The site on bacterial adenylosuccinate synthetase poses a problem of mixed chemistry. Its helices and strands display aromatic and aliphatic side chains among lysines, an arginine and several glutamates, so a binder has to cover nonpolar surface without stranding the neighbouring charges. The binder here is a 125-residue nanobody. All structures and outcomes are computed estimates of binding, and none has been measured.

Target sequence: MWFYAVVARYSAMIGGIDRWALMKMDVLDGFETIKVCVAYECDGERIDSVPASISKFARCKPVYEEFKGWNCSTREATSFEELPVQAQKYVRWIEELTRVPVSILSVGPNRTHTIVLDV

Starting nanobody: DVQLVESGGGSVQAGGSLRLSCAASGKTYLILAMGWFRQAPGKEREGVAAGDFVNDRTYYADSVKGRFTVSLDNAENTVYLQMNSLKPEDTALYYCAASTKIIRGPLDPREYDYWGQGTQVTVSS

This is the structural model for those sequences.
Amino acid sequence: MWFYAVVARYSAMIGGIDRWALMKMDVLDGFETIKVCVAYECDGERIDSVPASISKFARCKPVYEEFKGWNCSTREATSFEELPVQAQKYVRWIEELTRVPVSILSVGPNRTHTIVLDV
Amino acid sequence: DVQLVESGGGSVQAGGSLRLSCAASGKTYLILAMGWFRQAPGKEREGVAAGDFVNDRTYYADSVKGRFTVSLDNAENTVYLQMNSLKPEDTALYYCAASTKIIRGPLDPREYDYWGQGTQVTVSS
């Protein structure tokens, strides 16, 4: 399932979310191209926000942007700096799309796969 | 937090080639795009070529299409500009630039927040 930046940004605004935990980044290790929903197309118009109308939102289709994957394992990384450069840029790109910093990353199922970021 | 260093400028005769390099250092994970801009005396700075690290897309000004090639080395956070079939009109100070934000106009200098010192390219007839 792809990340929905538009929904995440909306949720942060109304819910007062000031930090993200990005879980299971290692699931992305094998993808040559990663997709992120960055907008919706609703009634022929591109919108960068979640519409207030539930009926309008139901008519919207996601607009994806593609991100070049890193094509290597992240599970060995114990710090942000040990991530592949493209994975580091992915985290920054998510922060730009959602306007919320990422404070925690997960690159595997165990607690030892948790990377804490300074924010 | 990001520093850019250009190299590869110089003088060449019309029809010649040059290869510019720009290496980024510092917090390079912040860089989402890099590009080349140029400014001739008495003219405004204009976009030449750019690359997007998000999706590996490249962009060119119409005046350089087919002659210049931009390439990205994501692992080294380096951008290159191969300039072939150079013309006297290409004479300018060439700047490397980087954006830490998502850009909409890849050749618009206003979208770039870090700049190099520039490297001179001179093409004699």

Numbering runs sequentially along each chain, without an antibody scheme. At the start, the nanobody's CDR1 lies along the target helix bearing Q88, K89 and R92. CDR2 reaches the target strand from E65 to K68, and I102 of CDR3 rests on target W93, E96 and L97. Every edit is in the nanobody, and each variant is built on and compared with the working design, the best one so far.

## Variant 1

T28Q and Y29W in CDR1, with N55R in CDR2, give a large predicted loss. T28 had a backbone hydrogen bond to target K89, and Y29 lay against target F80 and Q88. All three replacements are bulkier, so crowding is possible, but no reliable pose emerges to show it.

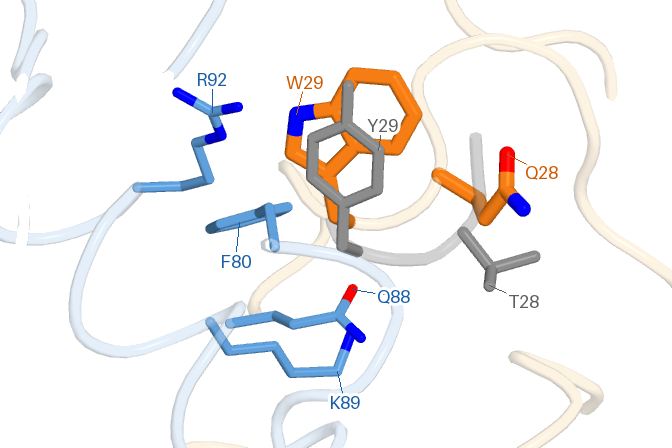
Y29W and T28Q near target F80, Q88, K89 and R92, with old side chains gray, new ones orange and target residues blue. Dashes in these pictures mark polar contacts in a single prediction; only those that persist from model to model count as bonds in the text.

## Variant 2

With F53Y and N55Y in CDR2 and K101R in CDR3, the modelled interaction gets much weaker. F53 had rested on target K89 and made a backbone hydrogen bond to Q86, while the other two positions only grazed the target. The variant cannot be placed with confidence, leaving the cause open.

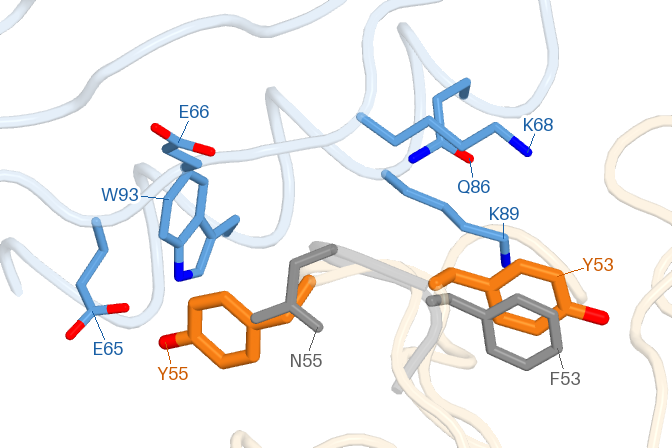
F53Y and N55Y beside target E65, E66, K68, Q86, K89 and W93.

## Variant 3

T28R, L32F, F53L and V54A together are predicted to be damaging. The new F32 in CDR1 settles against target K89 and W93, but R28 loses the hydrogen bond to K89, L53 only brushes Q86 and K89, and the smaller A54 keeps F67 and K68 while giving up W93. Nanobody L30 also leaves target R92. These losses plausibly outweigh the added aromatic contact.

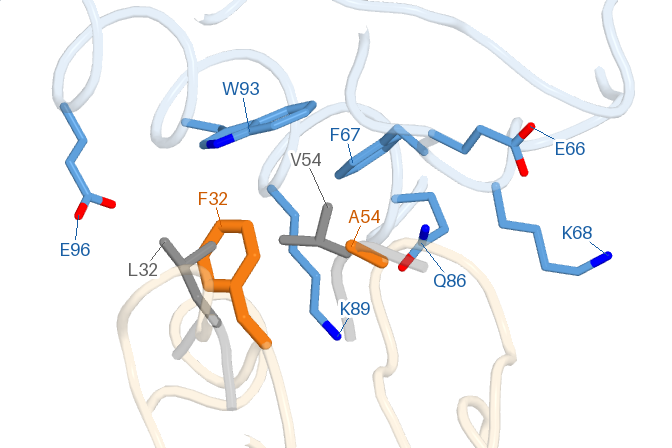
V54A and L32F with target F67, K68, K89 and W93 among the residues drawn.

## Variant 4

I102K, in CDR3, makes the modelled interaction weaker. Isoleucine covered target W93, E96 and L97, whereas lysine keeps only W93 and finds no salt bridge. Nanobody K101 moves against target E96, and D56 loses its contact and salt bridge with target K68. Nonpolar coverage seems to be traded for an unpaired charge.

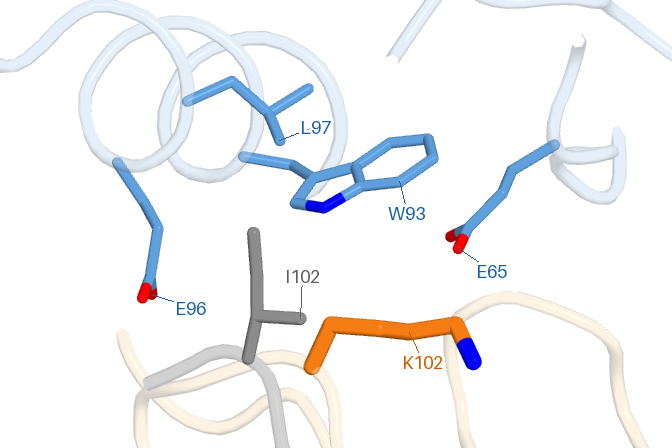
I102K next to target E65, W93, E96 and L97.

## Variant 5

N55H brings a predicted loss. Asparagine barely reached the target strand, and histidine forms a hydrogen bond to E65 there, but nanobody D56 loses its salt bridge to target K68. A new hydrogen bond need not be a net gain, since both partners must shed water to make it.

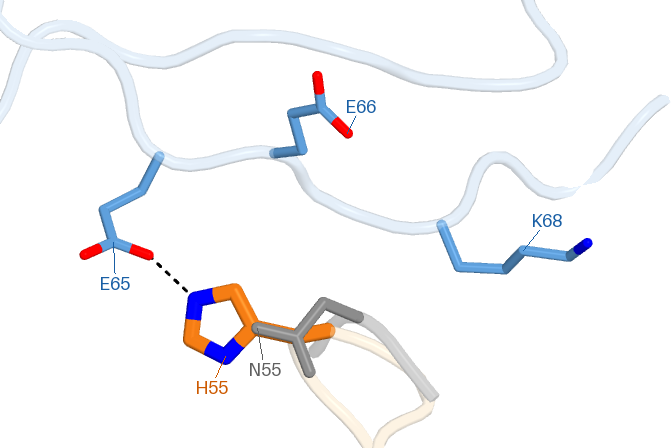
N55H facing target E65, E66 and K68.

## Variant 6

D56T, in CDR2, is predicted to be tolerated, with about no change. Threonine still leans on target K68 but cannot form the salt bridge, and nanobody L30 slips off target R92. The bridge appears to be worth little, so its loss alone is a poor explanation for variants 4 and 5.

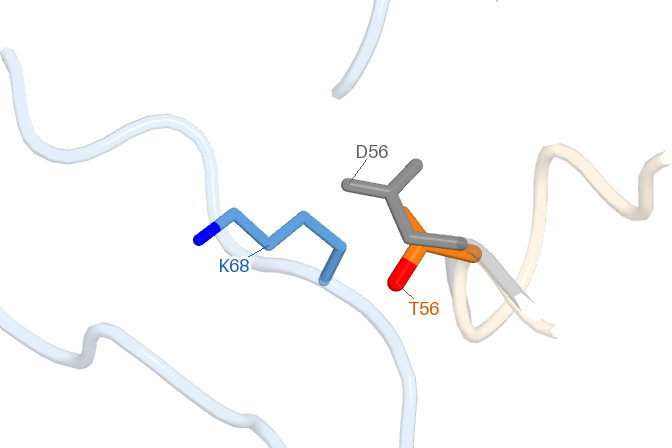
D56T alongside target K68.

## Variant 7

F53I, N55S and I102T are predicted to be severely damaging. They remove the ring that lay on target K89 and shrink the side chain covering target W93 and L97. Less buried nonpolar surface is a reasonable guess at the cause, though there is no trustworthy pose to check.

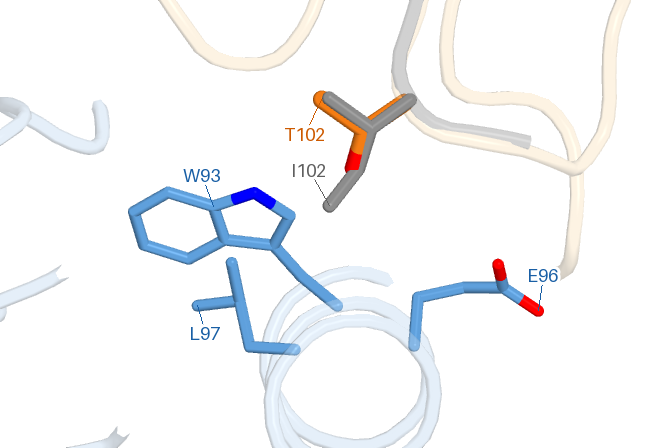
I102T, laid onto the earlier design's pose, near target W93, E96 and L97.

## Variant 8

D56G leaves the modelled interaction about the same. Glycine gives up both the salt bridge and nearly all contact with target K68. As with threonine, the inference is that this side chain contributes little, perhaps because water competes well for the charge pair.

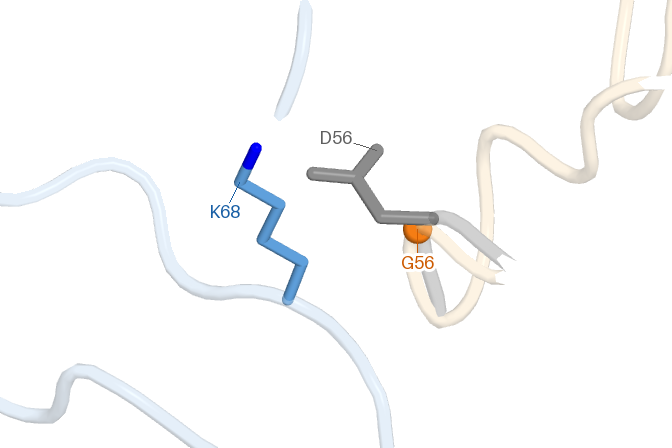
D56G opposite target K68.

## Variant 9

A large predicted loss follows Y29E, N55Y and I102H. A charge replaces the ring beside target F80, a bulky ring enters near the strand, and a polar ring replaces the isoleucine on target W93 and L97. Any of these could be costly, and the pose is too uncertain to separate them.

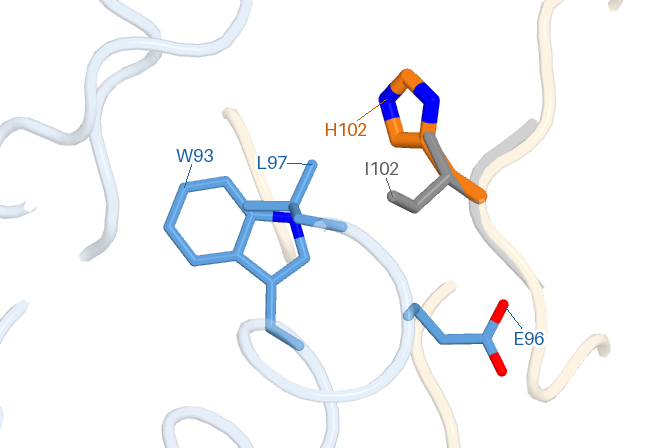
I102H, placed on the earlier design's pose, with target W93, E96 and L97.

## Variant 10

L32E, V54T and K101L make the modelled interaction far weaker, with no dependable pose. V54 had nestled against target F67 and W93, where a hydroxyl may be unwelcome. Positions 32 and 101 both skimmed target E96, so adding an acid and removing a base could also cause repulsion.

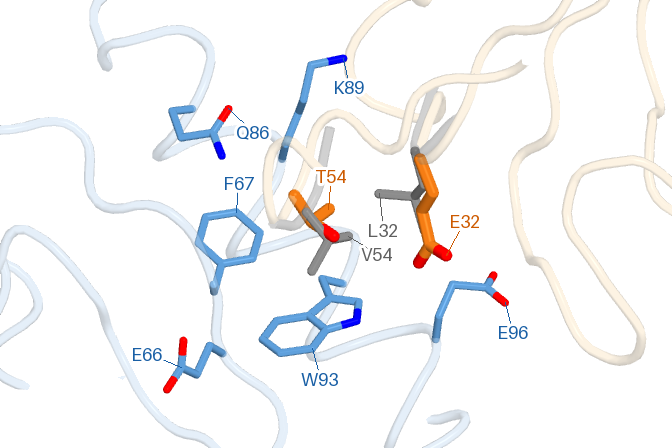
V54T and L32E, overlaid on the earlier design's pose, near target F67, K89, W93 and E96.

## Variant 11

Y29S is predicted to be advantageous and becomes the working design. Serine touches the same target residues as tyrosine, F80 and Q88, so the contacts do not explain the gain. A small side chain may let CDR1 sit more comfortably on the helix.

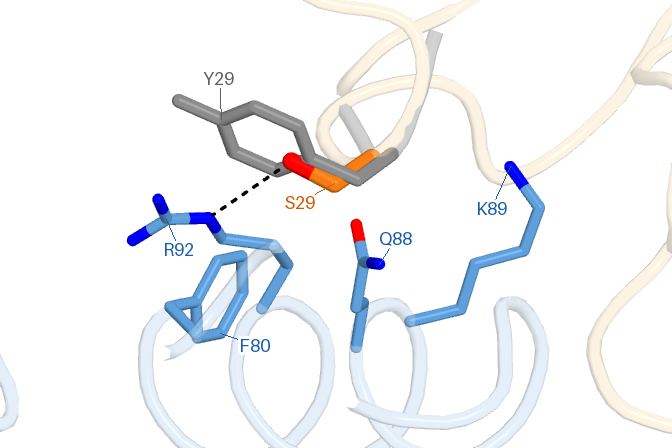
Y29S beside target F80, Q88, K89 and R92.

## Variant 12

F53E, V54E, D56Y and I102K produce a large predicted loss. Charges replace three nonpolar side chains that covered target K89, F67, W93 and L97, and the two new acids sit near an already acidic strand. Both are plausible penalties, but no credible pose is found.

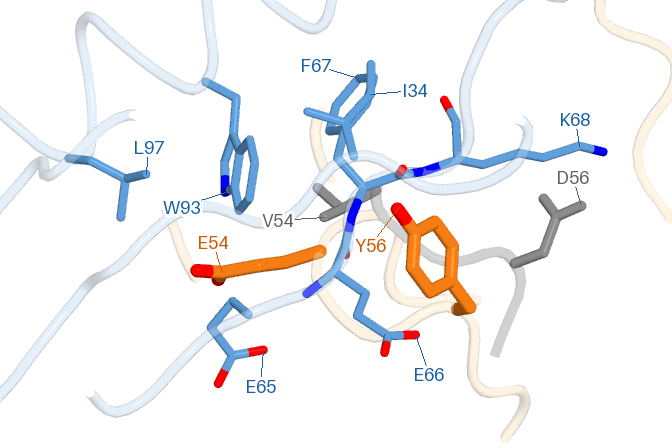
D56Y and V54E, laid onto the earlier design's pose, near target E65, E66, F67, K68 and W93.

## Variant 13

With L30Y, L32F and K101R, the modelled interaction gets stronger, and all three join Y29S in the working design. Y30 keeps leucine's contact with target R92 and adds a hydrogen bond to it. L32 had by now come to rest on target W93, and F32 extends that coverage to R92 and E96. R101, like lysine, hardly reaches target E96.

Aromatic rings suit the flat faces of arginine and tryptophan, making the CDR1 pair the likelier source of the gain, although no edit is isolated.

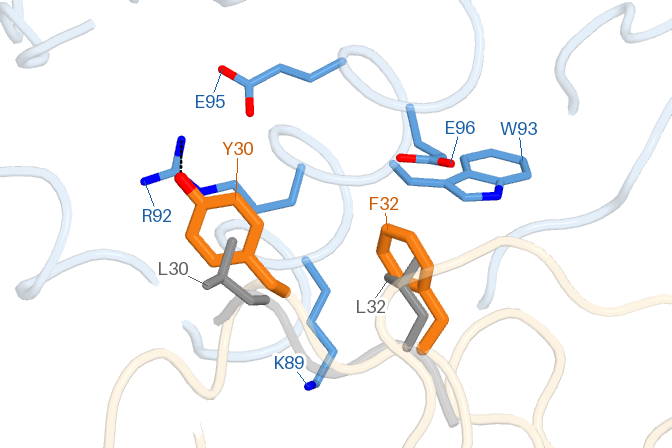
L32F and L30Y against target K89, R92, W93, E95 and E96.

## Variant 14

N55H, R57N, I102K and D113N give a predicted gain, and all four are carried forward. H55 hydrogen-bonds to target E65. K102 gives up L97 but stays on W93, and now makes a salt bridge to E65 and a backbone hydrogen bond to E96. Positions 57 in CDR2 and 113 in CDR3 have no steady target contact before or after.

N55H and I102K were each predicted losses alone in the starting design. Here the lysine has a charge partner, which may reflect the pairing with H55, the remodelled CDR1 or indirect effects of the other two edits.

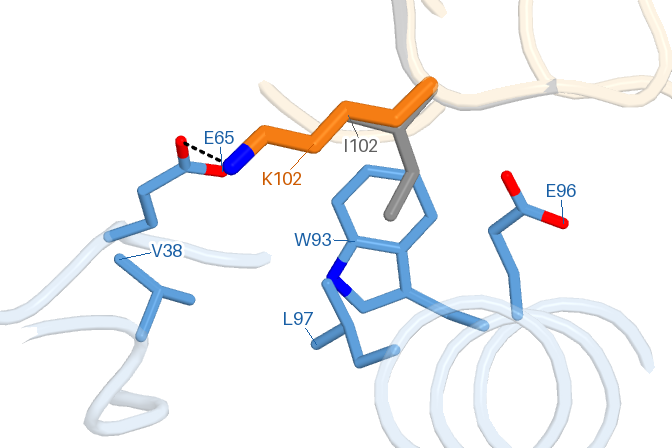
I102K among target V38, E65, W93, E96 and L97.

## Variant 15

S29A, Y30R, F32V and F53W are predicted to be highly damaging. In the working design both S29 and Y30 hydrogen-bond to target R92. The edits remove both hydroxyls, put a like charge beside that arginine, shrink the cover on target W93 and enlarge the ring on K89. With no secure pose, their shares are unknown.

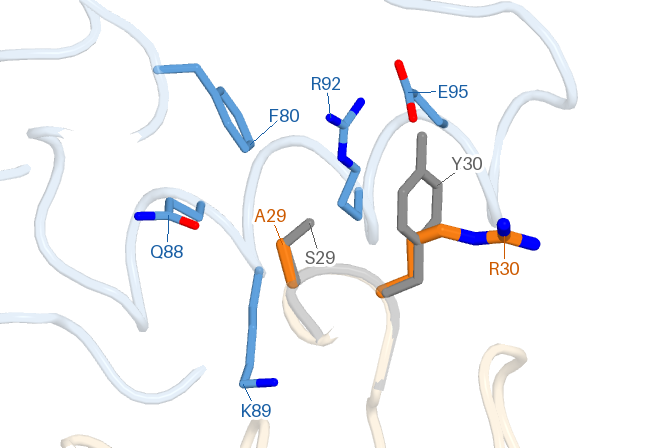
S29A and Y30R, set on the earlier design's pose, near target F80, Q88, K89, R92 and E95.

## Variant 16

The modelled interaction gets much weaker with Y30P, F32Y, D56A and T100M, and the pose is again unresolved. Proline removes the ring and hydroxyl that engaged target R92 and may distort CDR1, while Y32 adds a hydroxyl near target W93. Position 56 has tolerated other edits, and T100 in CDR3 only grazed target E96, so suspicion falls mainly on CDR1.

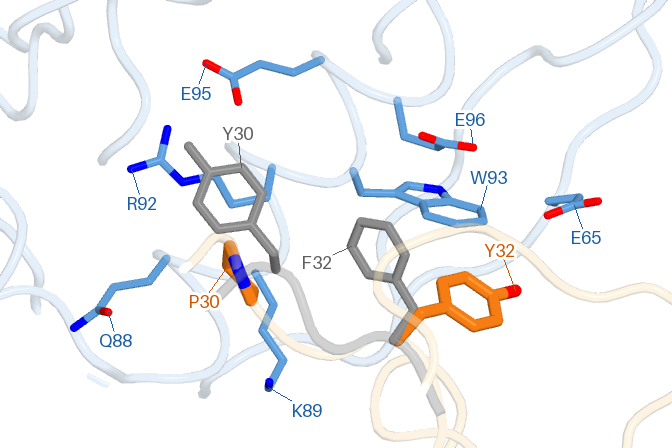
F32Y and Y30P, superimposed on the earlier design's pose, near target K89, R92, W93 and E96.

## What the target wants

The best design overall is variant 14, carrying Y29S, L30Y, L32F, N55H, R57N, K101R, I102K and D113N. Its interface is confidently modelled, and its predicted binding is far stronger than at the start.

Final nanobody: DVQLVESGGGSVQAGGSLRLSCAASGKTSYIFAMGWFRQAPGKEREGVAAGDFVHDNTYYADSVKGRFTVSLDNAENTVYLQMNSLKPEDTALYYCAASTRKIRGPLDPREYNYWGQGTQVTVSS

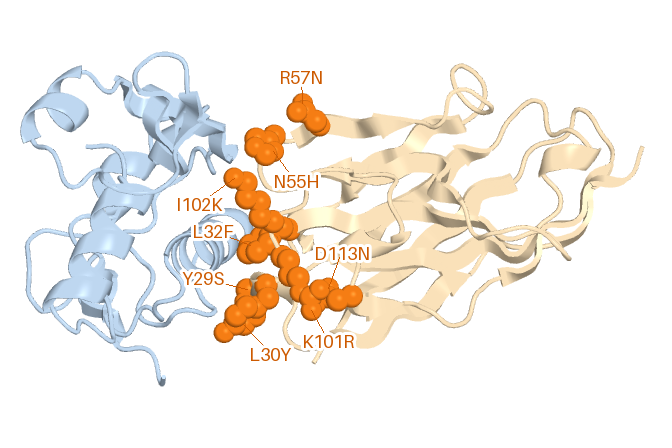
The final complex, with the target pale blue, the nanobody pale orange and side chains that differ from the start as orange spheres.

On the target helix, the predictions favor a small serine at nanobody position 29 beside F80 and Q88, with aromatic Y30 and F32 covering R92 and W93. They also favor keeping F53 on target K89 and a nonpolar V54 on F67 and W93, although these two are only ever changed alongside other positions. Hydrogen bonds from the start persist: backbone bonds link nanobody T28 and I31 to target K89, F53 to Q86 and V54 to K68, while framework N74 and N77 bond to Q86 and K89.

At target E65, the predictions favor H55 and K102 only in the final combination, where the lysine is paired. In the starting design, isoleucine does better at 102. Position 56 needs no salt bridge. The things to avoid appear to be unpaired charges on the nonpolar patch, loss of cover on target W93, and edits that disturb the hold on K89 and R92.